The target is a DUF2867 domain-containing protein from Mycobacteriaceae.

Target sequence: MTIESDTLLACCTLARVDHVDTHVLPTARPTSRSPEMWMREILENTSAAMRARLTAGWAMLGLKLHRGDTILGWPISHNDAEYVRLHRHSPVGLTGQLVTRASGDGVQFATFVQLSNPAARALWRRVLPTHLEIVRSLLREAGERAH

Starting binder sequence: GYLEATVKKGHLLVAIEPPEEEVPEEDRAAVREKLDRDAERIIAEFKAKYPKEKGYQITLVLPPDELAGYLFVRRADPALAEKFIAVAEKVIAE

This is the structural model for those sequences.
């Protein structure tokens, strides 16, 4: 466990973490936006095509659409000056948390996944390369827009 | 197995590892299953021994690329951390 992983894991409330990926996007002004505003920059201030790709991918994982206080369909489960956490579950056994934390070192983004059965594990394993490609693209583009 | 504990500003991280430094590839799945069982037993025994403790949260992390289990206890004041470590040490010693 790296120092970054420990800090971001403190923002996670899943009972089990079967997968985690973490990313740091150094910017000149990482605390110029709240963590919520960074998360909206990463997920919502994208092209319509990217938002459709995200929504379709989450639907393929069985992740339910929620109403209320959400960021691109993800309920906000925590929101303060240090980090925002989104939480979403699927009846097929996948539960996800997305975290954006803003610190002096940059914007940190993490995906935490709980997989409760072998079918969920197989599904996640199949989509993982695409998930990582998309996350890298989202962060690169958000950093460019917020420059 | 072996146990290490780190306390940082209201959080406790407990790492449990197999006693062997090298584990043959064919044995890795069984070792991971034992780490999982031991970690789940620690959680269950802690909750059974201290049912009145509230306000903490436990996350079990089983990284696919490591032969280690991690128990991350959020909002663990020093007294709660000490109790959790003691339960973990008892379970691992058995």
């Amino acid at each position: 466990m790296t120092i970054e992983s420990d800090t971001l894991l403190a923002c996670c409330t899943l009972a089990r973490v079967d997968h985690v990926d973490t990313h740091v996007l150094p910017t000149a002004r990482p605390t110029s936006r709240s963590p919520e505003m960074w998360m909206r920059e990463i997920l919502e201030n994208t092209s319509a095509a990217m938002r459709a790709r995200l929504t379709a991918g989450w639907a393929m994982l069985g992740l339910k659409l929620h109403r209320g206080d959400t960021i691109l369909g993800w309920p906000i489960s925590h929101n303060d000056a240090e980090y925002v956490r989104l939480h979403r579950h699927s009846p097929v056994g996948l539960t996800g948390q997305l975290v954006t934390r803003a610190s002096g070192d940059g914007v940190q983004f993490a995906t935490f996944v709980q997989l409760s059965n072998p079918a969920a594990r197989a599904l996640w394993r199949r989509v993982l390369p695409t998930h990582l490609e998309i996350v890298r693209s989202l962060l690169r583009e958000a950093g460019e827009r917020a420059h | 197995g072996y146990l290490e504990a780190t306390v940082k500003k209201g959080h406790l991280l407990v790492a449990i590892e197999p006693p062997e430094e090298e584990v043959p590839e064919e044995d890795r799945a069984a070792v991971r299953e034992k780490l999982d069982r031991d970690a789940e037993r620690i959680i269950a025994e802690f909750k059974a021994k201290y049912p009145k403790e509230k306000g903490y949260q436990i996350t079990l992390v089983l990284p696919p690329d490591e032969l280690a289990g991690y128990l991350f206890v959020r909002r663990a004041d020093p007294a709660l951390a000490e109790k959790f470590i003691a339960v973990a040490e008892k379970v691992i010693a058995e």

Every structure and binding outcome here is a computational prediction, and none comes from an assay.

The first variant is L13V/P64K. In the parent, the best design so far, the binder's Leu13 grazes target Asp6 and its Pro64 grazes target Asp18. Once the swaps are introduced, the binder becomes a far weaker predicted binder, with no reliable placement on the target. Such faint contacts explain little, and neither swap can be singled out.

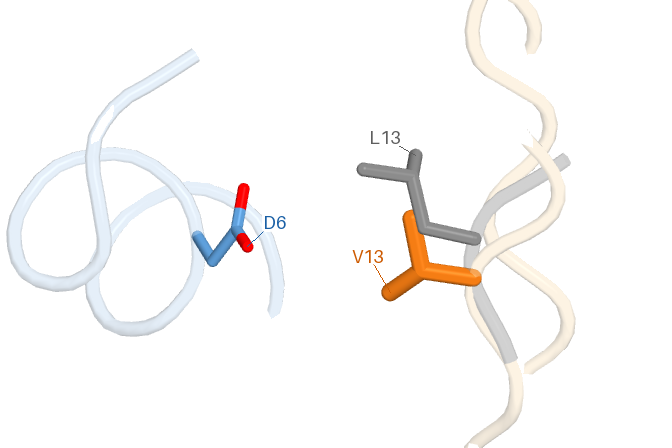
L13V is shown near target Asp6, with the old side chain gray, the new one orange and target residues blue. These views use one predicted model apiece and draw its polar contacts as dashes; a bond that most other predictions lack is treated as absent in the text.

L60S/F72Y changes two binder strands. Leu60 makes backbone hydrogen bonds with target Ala15 and Val17 and rests against Arg16, while Phe72 lies on target Leu9 and Ala10. With these swaps, the binder likely ranks far below the parent, and no convincing complex emerges. Serine could make the same backbone bonds, so lost hydrophobic bulk may matter, though tyrosine's added hydroxyl is also a suspect.

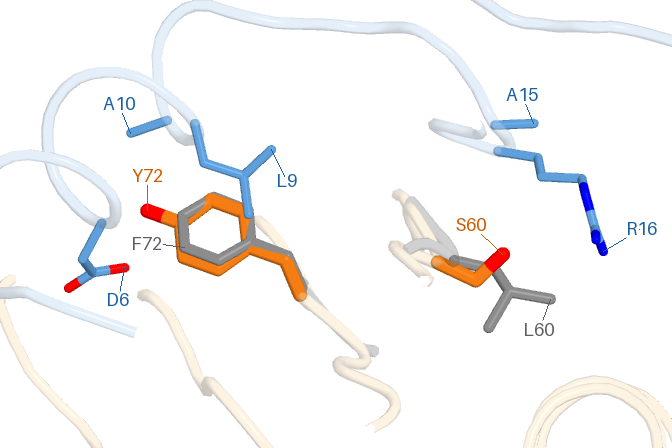
L60S and F72Y are shown with target Leu9, Ala10, Ala15 and Arg16.

In L62M/P64A, the binder's Leu62 starts out bonded backbone to backbone with target Val17, and Pro64 brushes target Asp18. Swapped into the parent, the pair boosts predicted binding. Met62 and Ala64 make the same contacts as before, leaving the gain unexplained, although removing proline may let the loop settle more easily. This variant becomes the parent.

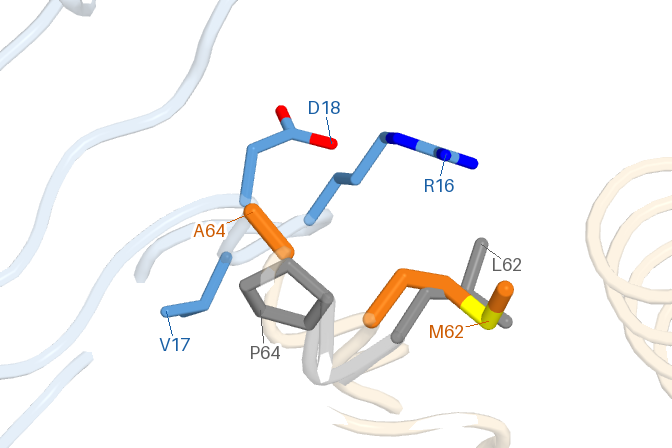
L62M and P64A are shown with target Arg16, Val17 and Asp18.

K8R/R32F replaces the binder's Lys8, which forms a salt bridge with target Asp6, and Arg32, a helix residue with no lasting target contact. Modelled binding rises, and both swaps are kept. Arg8 retains the bridge, Phe32 stays off the target, and binder Met62 now leans on target Arg16. Arginine's broad charged tip may hold the aspartate better, but an indirect effect of Phe32 is also possible.

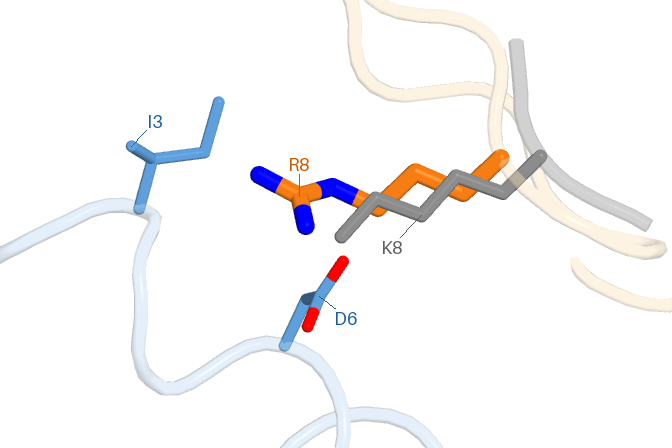
K8R is shown with target Ile3 and Asp6.

G10D/A64E puts acids at two binder loop positions: Gly10, which has no steady partner, and Ala64, which skims target Asp18. Predicted affinity rises, making this the new parent. Asp10 finds no partner either, but Glu64 bonds backbone to backbone with target Asp18, packs against Arg121 and forms a salt bridge with Arg125. An acid suits this positive patch on a target helix, so Glu64 is the likelier contributor, though it is not tested alone.

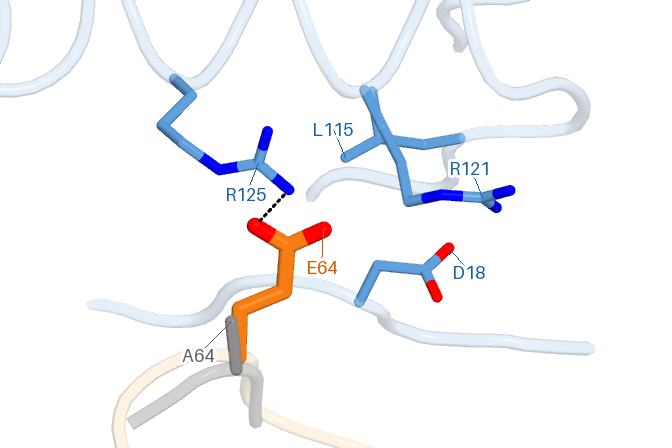
A64E is shown with target Asp18, Arg121 and Arg125.

Q57S/E66W/F72Y alters three binder contacts. Gln57 hydrogen-bonds to the backbone of target Thr13, Glu66 bonds to and touches target Met1, and Phe72 covers target Leu9 and Ala10. The result is predicted to bind about as tightly as the parent, which stays. Ser57 lets go, Trp66 lies on target Met1 and Val20, and Tyr72 keeps phenylalanine's partners. Elsewhere, binder Pro63 meets target Asp18 and binder Arg74 bonds to the backbone of target Leu9, while Met62 leaves target Arg16. Gains and losses may cancel, but tyrosine at 72 appears tolerable.

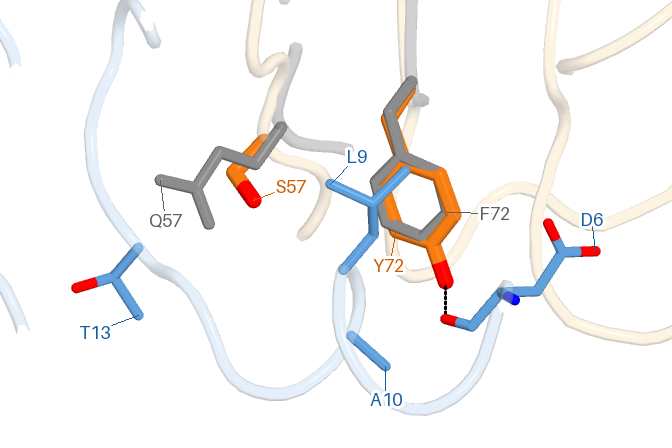
F72Y and Q57S are shown with target Leu9, Ala10 and Thr13.

D36Q/E64D/E66F changes three binder acids: Asp36, bridged to target Arg16; Glu64, engaged with target Asp18, Arg121 and Arg125; and Glu66, on target Met1. With these swaps, the binder likely ranks below the parent. Gln36 offers Arg16 a neutral hydrogen bond, and Phe66 touches Met1 without bonding to it. Asp64 bridges both helix arginines but loses the backbone bond to Asp18 and the packing on Arg121. Glutamate's extra reach may matter, though any of the three swaps could be responsible.

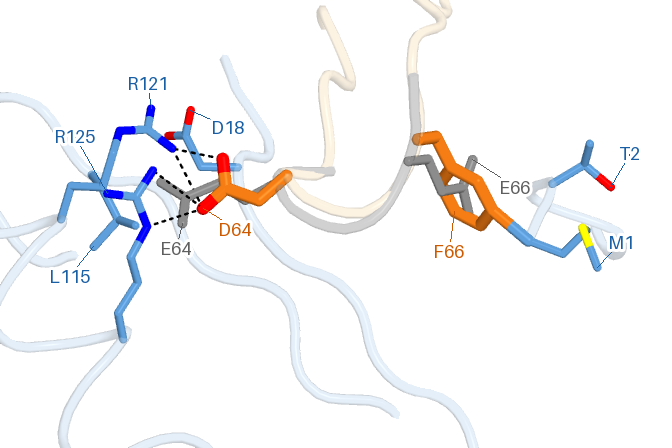
E64D and E66F are shown with target Met1, Asp18, Arg121 and Arg125.

D36G/E64R revisits the binder's Asp36 and Glu64, which form salt bridges with target Arg16 and Arg125, respectively. Swapped into the parent, the pair severely impairs predicted binding. Gly36 contacts nothing on the target, and Arg64 brings a positive charge close to target Arg121. Repulsion probably compounds the loss of both bridges, and glycine may also loosen the binder's helix.

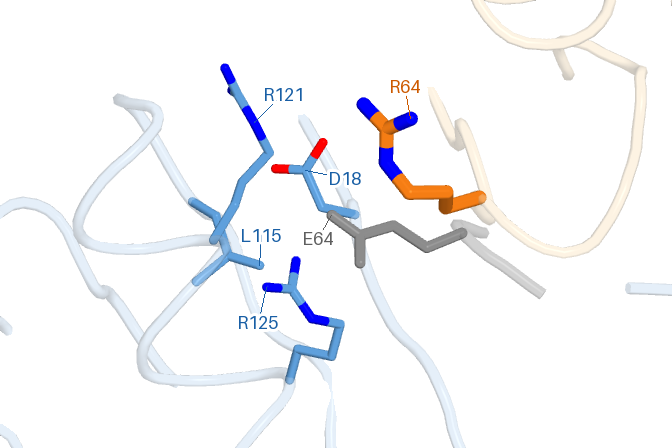
E64R is shown with target Asp18, Arg121 and Arg125.

L60A/F72Y again alters the binder's Leu60, backbone-paired with target Ala15 and Val17, and Phe72, which sits on target Leu9 and Ala10. Modelled binding drops steeply. All those contacts survive, so they do not account for the loss. Since Tyr72 was tolerated in another combination, suspicion falls on position 60, where both small replacements accompany large losses. Leucine may support the binder's own fold beneath the pairing strand.

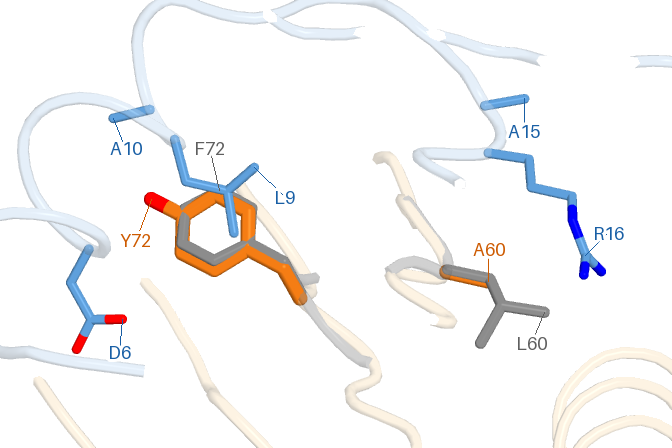
L60A and F72Y are shown with target Leu9, Ala10, Ala15 and Arg16.

T59N/M62Q acts along that same stretch of the binder. Thr59 hydrogen-bonds to the backbone of target Leu14, and Met62 rests on target Arg16 while pairing with the backbone of Val17. Predicted affinity falls sharply, and the binder has no dependable docking position. Asparagine favors strands less than threonine does, and glutamine is more polar than methionine, so either could unsettle the pairing.

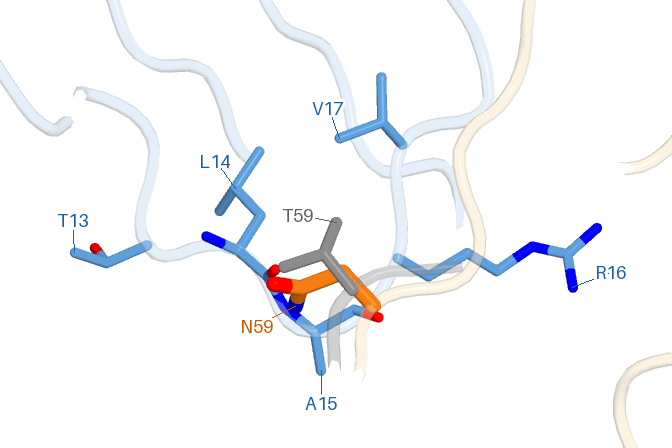
T59N is laid onto the parent's pose beside target Thr13, Leu14 and Ala15.

In L13M/E66D/F72V, the outgoing binder residues are Leu13, which grazes target Asp6; Glu66, bonded to target Met1; and Phe72, against target Leu9 and Ala10. Once these swaps are introduced, the design becomes a far tighter predicted binder and takes over as parent. Met13 packs against target Met1 and Asp6, Asp66 leaves the interface, and Val72 keeps both partners. Binder His11 now reaches target Thr7 and Ala10, although binder Arg74 sits near the like-charged target Arg85. A smaller side chain at 72 and a longer one at 13 may let the sheet fit more snugly against the target's N-terminal helix, but the credit cannot be divided.

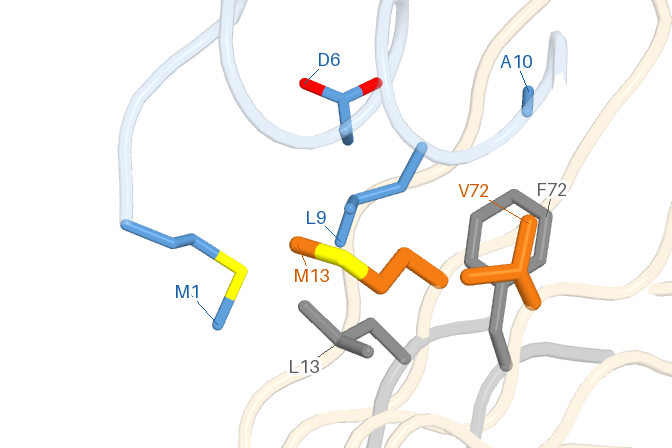
F72V and L13M are shown with target Met1, Asp6, Leu9 and Ala10.

D36K/T59G replaces the binder's Asp36, bridged to target Arg16, and Thr59, which touches target Leu14 and bonds to its backbone. With this pair, the binder likely ranks far below the parent, and no trustworthy complex is found. Lysine could repel Arg16, while glycine removes the threonine hydroxyl and makes the strand more flexible.

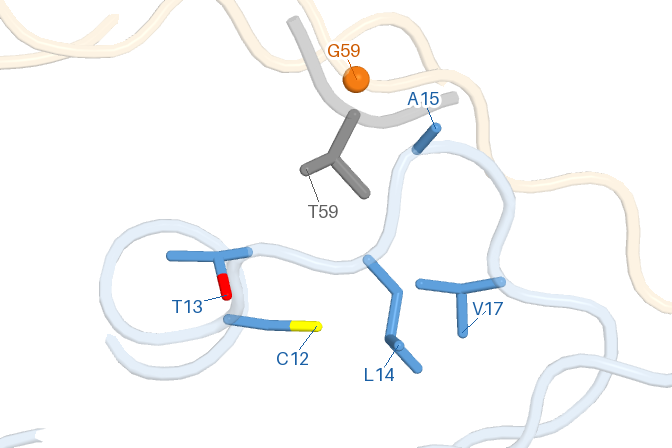
T59G is shown with target Thr13, Leu14 and Ala15.

E4A/R8F changes the binder's Glu4, which makes no persistent target contact, and Arg8, the salt-bridge partner of target Asp6. Swapped into the parent, the pair greatly weakens predicted binding. Ala4 remains off the target. Phe8 lies against target Ile3 and Asp6, and binder Met13 gains target Leu9, but binder His11 loses its hydrogen bond to Asp6 and its contact with Thr7. The added packing probably cannot repay stripping two polar partners from an aspartate.

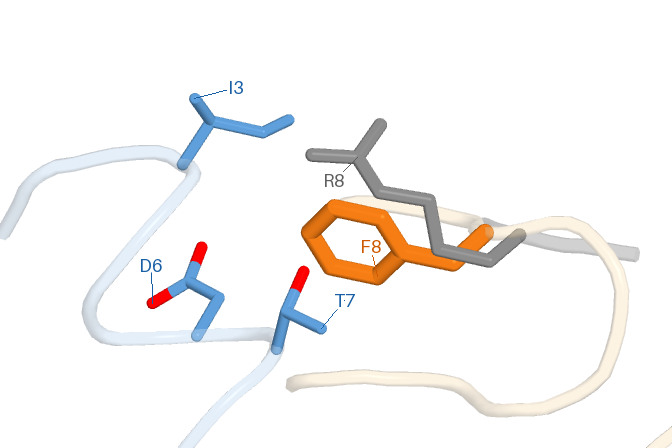
R8F is shown with target Ile3, Asp6 and Thr7.

A15G/T59D alters two binder strands, at Ala15, which has no regular target partner, and Thr59, which holds target Leu14. Modelled binding drops heavily, leaving no credible pose. Both newcomers are poor strand formers, and aspartate would put a charge near the target's backbone. Every Thr59 replacement accompanies a large loss, which suggests threonine matters, though each comes with a second swap.

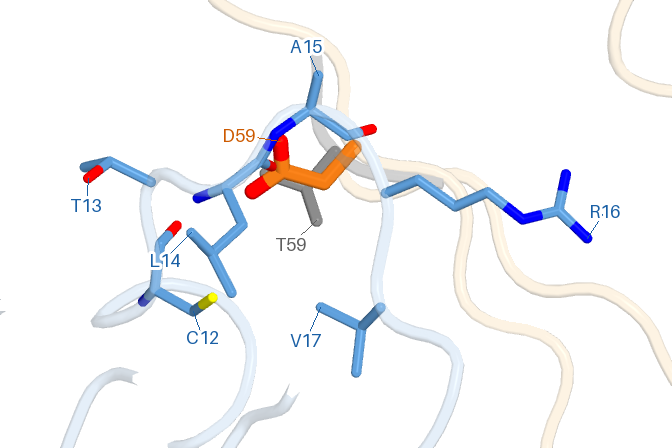
T59D is laid onto the parent's pose beside target Thr13, Leu14, Ala15 and Arg16.

D36N/E40R modifies the binder's Asp36 and Glu40, both bridged to target Arg16. Predicted affinity holds roughly steady, and the parent stays. Asn36 hydrogen-bonds to Arg16, while Arg40 makes no stable target contact. These salt bridges therefore seem dispensable, at least while a polar partner remains at 36. That shifts suspicion in the earlier Asp36 variants toward the accompanying swaps, without clearing glutamine, glycine or lysine.

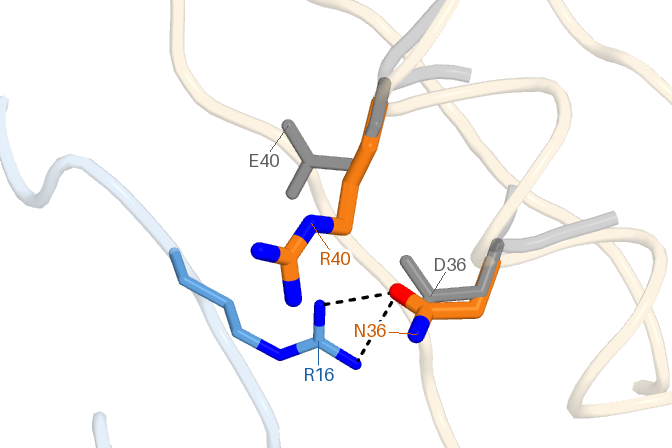
D36N and E40R are shown with target Arg16.

The best design overall carries K8R/G10D/L13M/R32F/L62M/A64E/E66D/F72V, where position 64 began as proline and passed through alanine. It is predicted to bind far better than the start, with a confidently modelled interface.

Final binder sequence: GYLEATVRKDHLMVAIEPPEEEVPEEDRAAVFEKLDRDAERIIAEFKAKYPKEKGYQITLVMPEDDLAGYLVVRRADPALAEKFIAVAEKVIAE

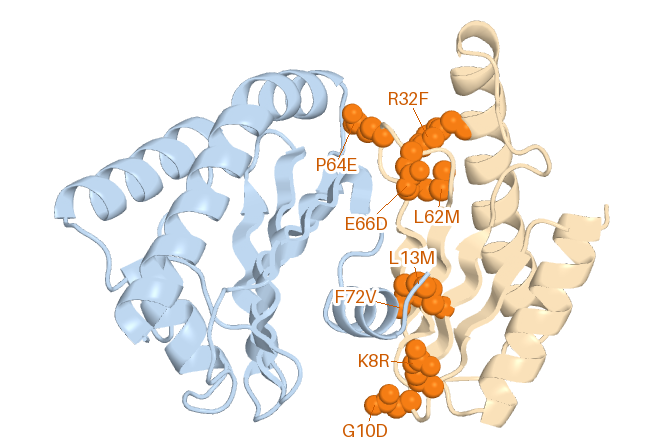
The final complex shows the target in pale blue, the binder in pale orange and the side chains that differ from the start as orange spheres.

For this target, the predictions favor a binder strand that hydrogen-bonds along the backbone from target Leu14 to Asp18. On the binder, that means threonine at 59, a bulky hydrophobic residue such as leucine at 60, valine at 61 against target Val17, and methionine at 62. Glutamate at binder position 64 suits target Arg121 and Arg125. Against the target's N-terminal helix, the favored binder residues are Arg8 and His11 as polar partners for Asp6, Met13 for packing, and a compact Val72 over Leu9 and Ala10. Target Arg16 seems content with an acid or asparagine at binder position 36, and the binder's contacts at 40, 57 and 66 look negotiable.

Although every swap is tested in company, the predictions argue against shrinking the binder's Leu60, replacing its Thr59, placing a positive charge at 64, or trading the charge at 8 for an aromatic ring.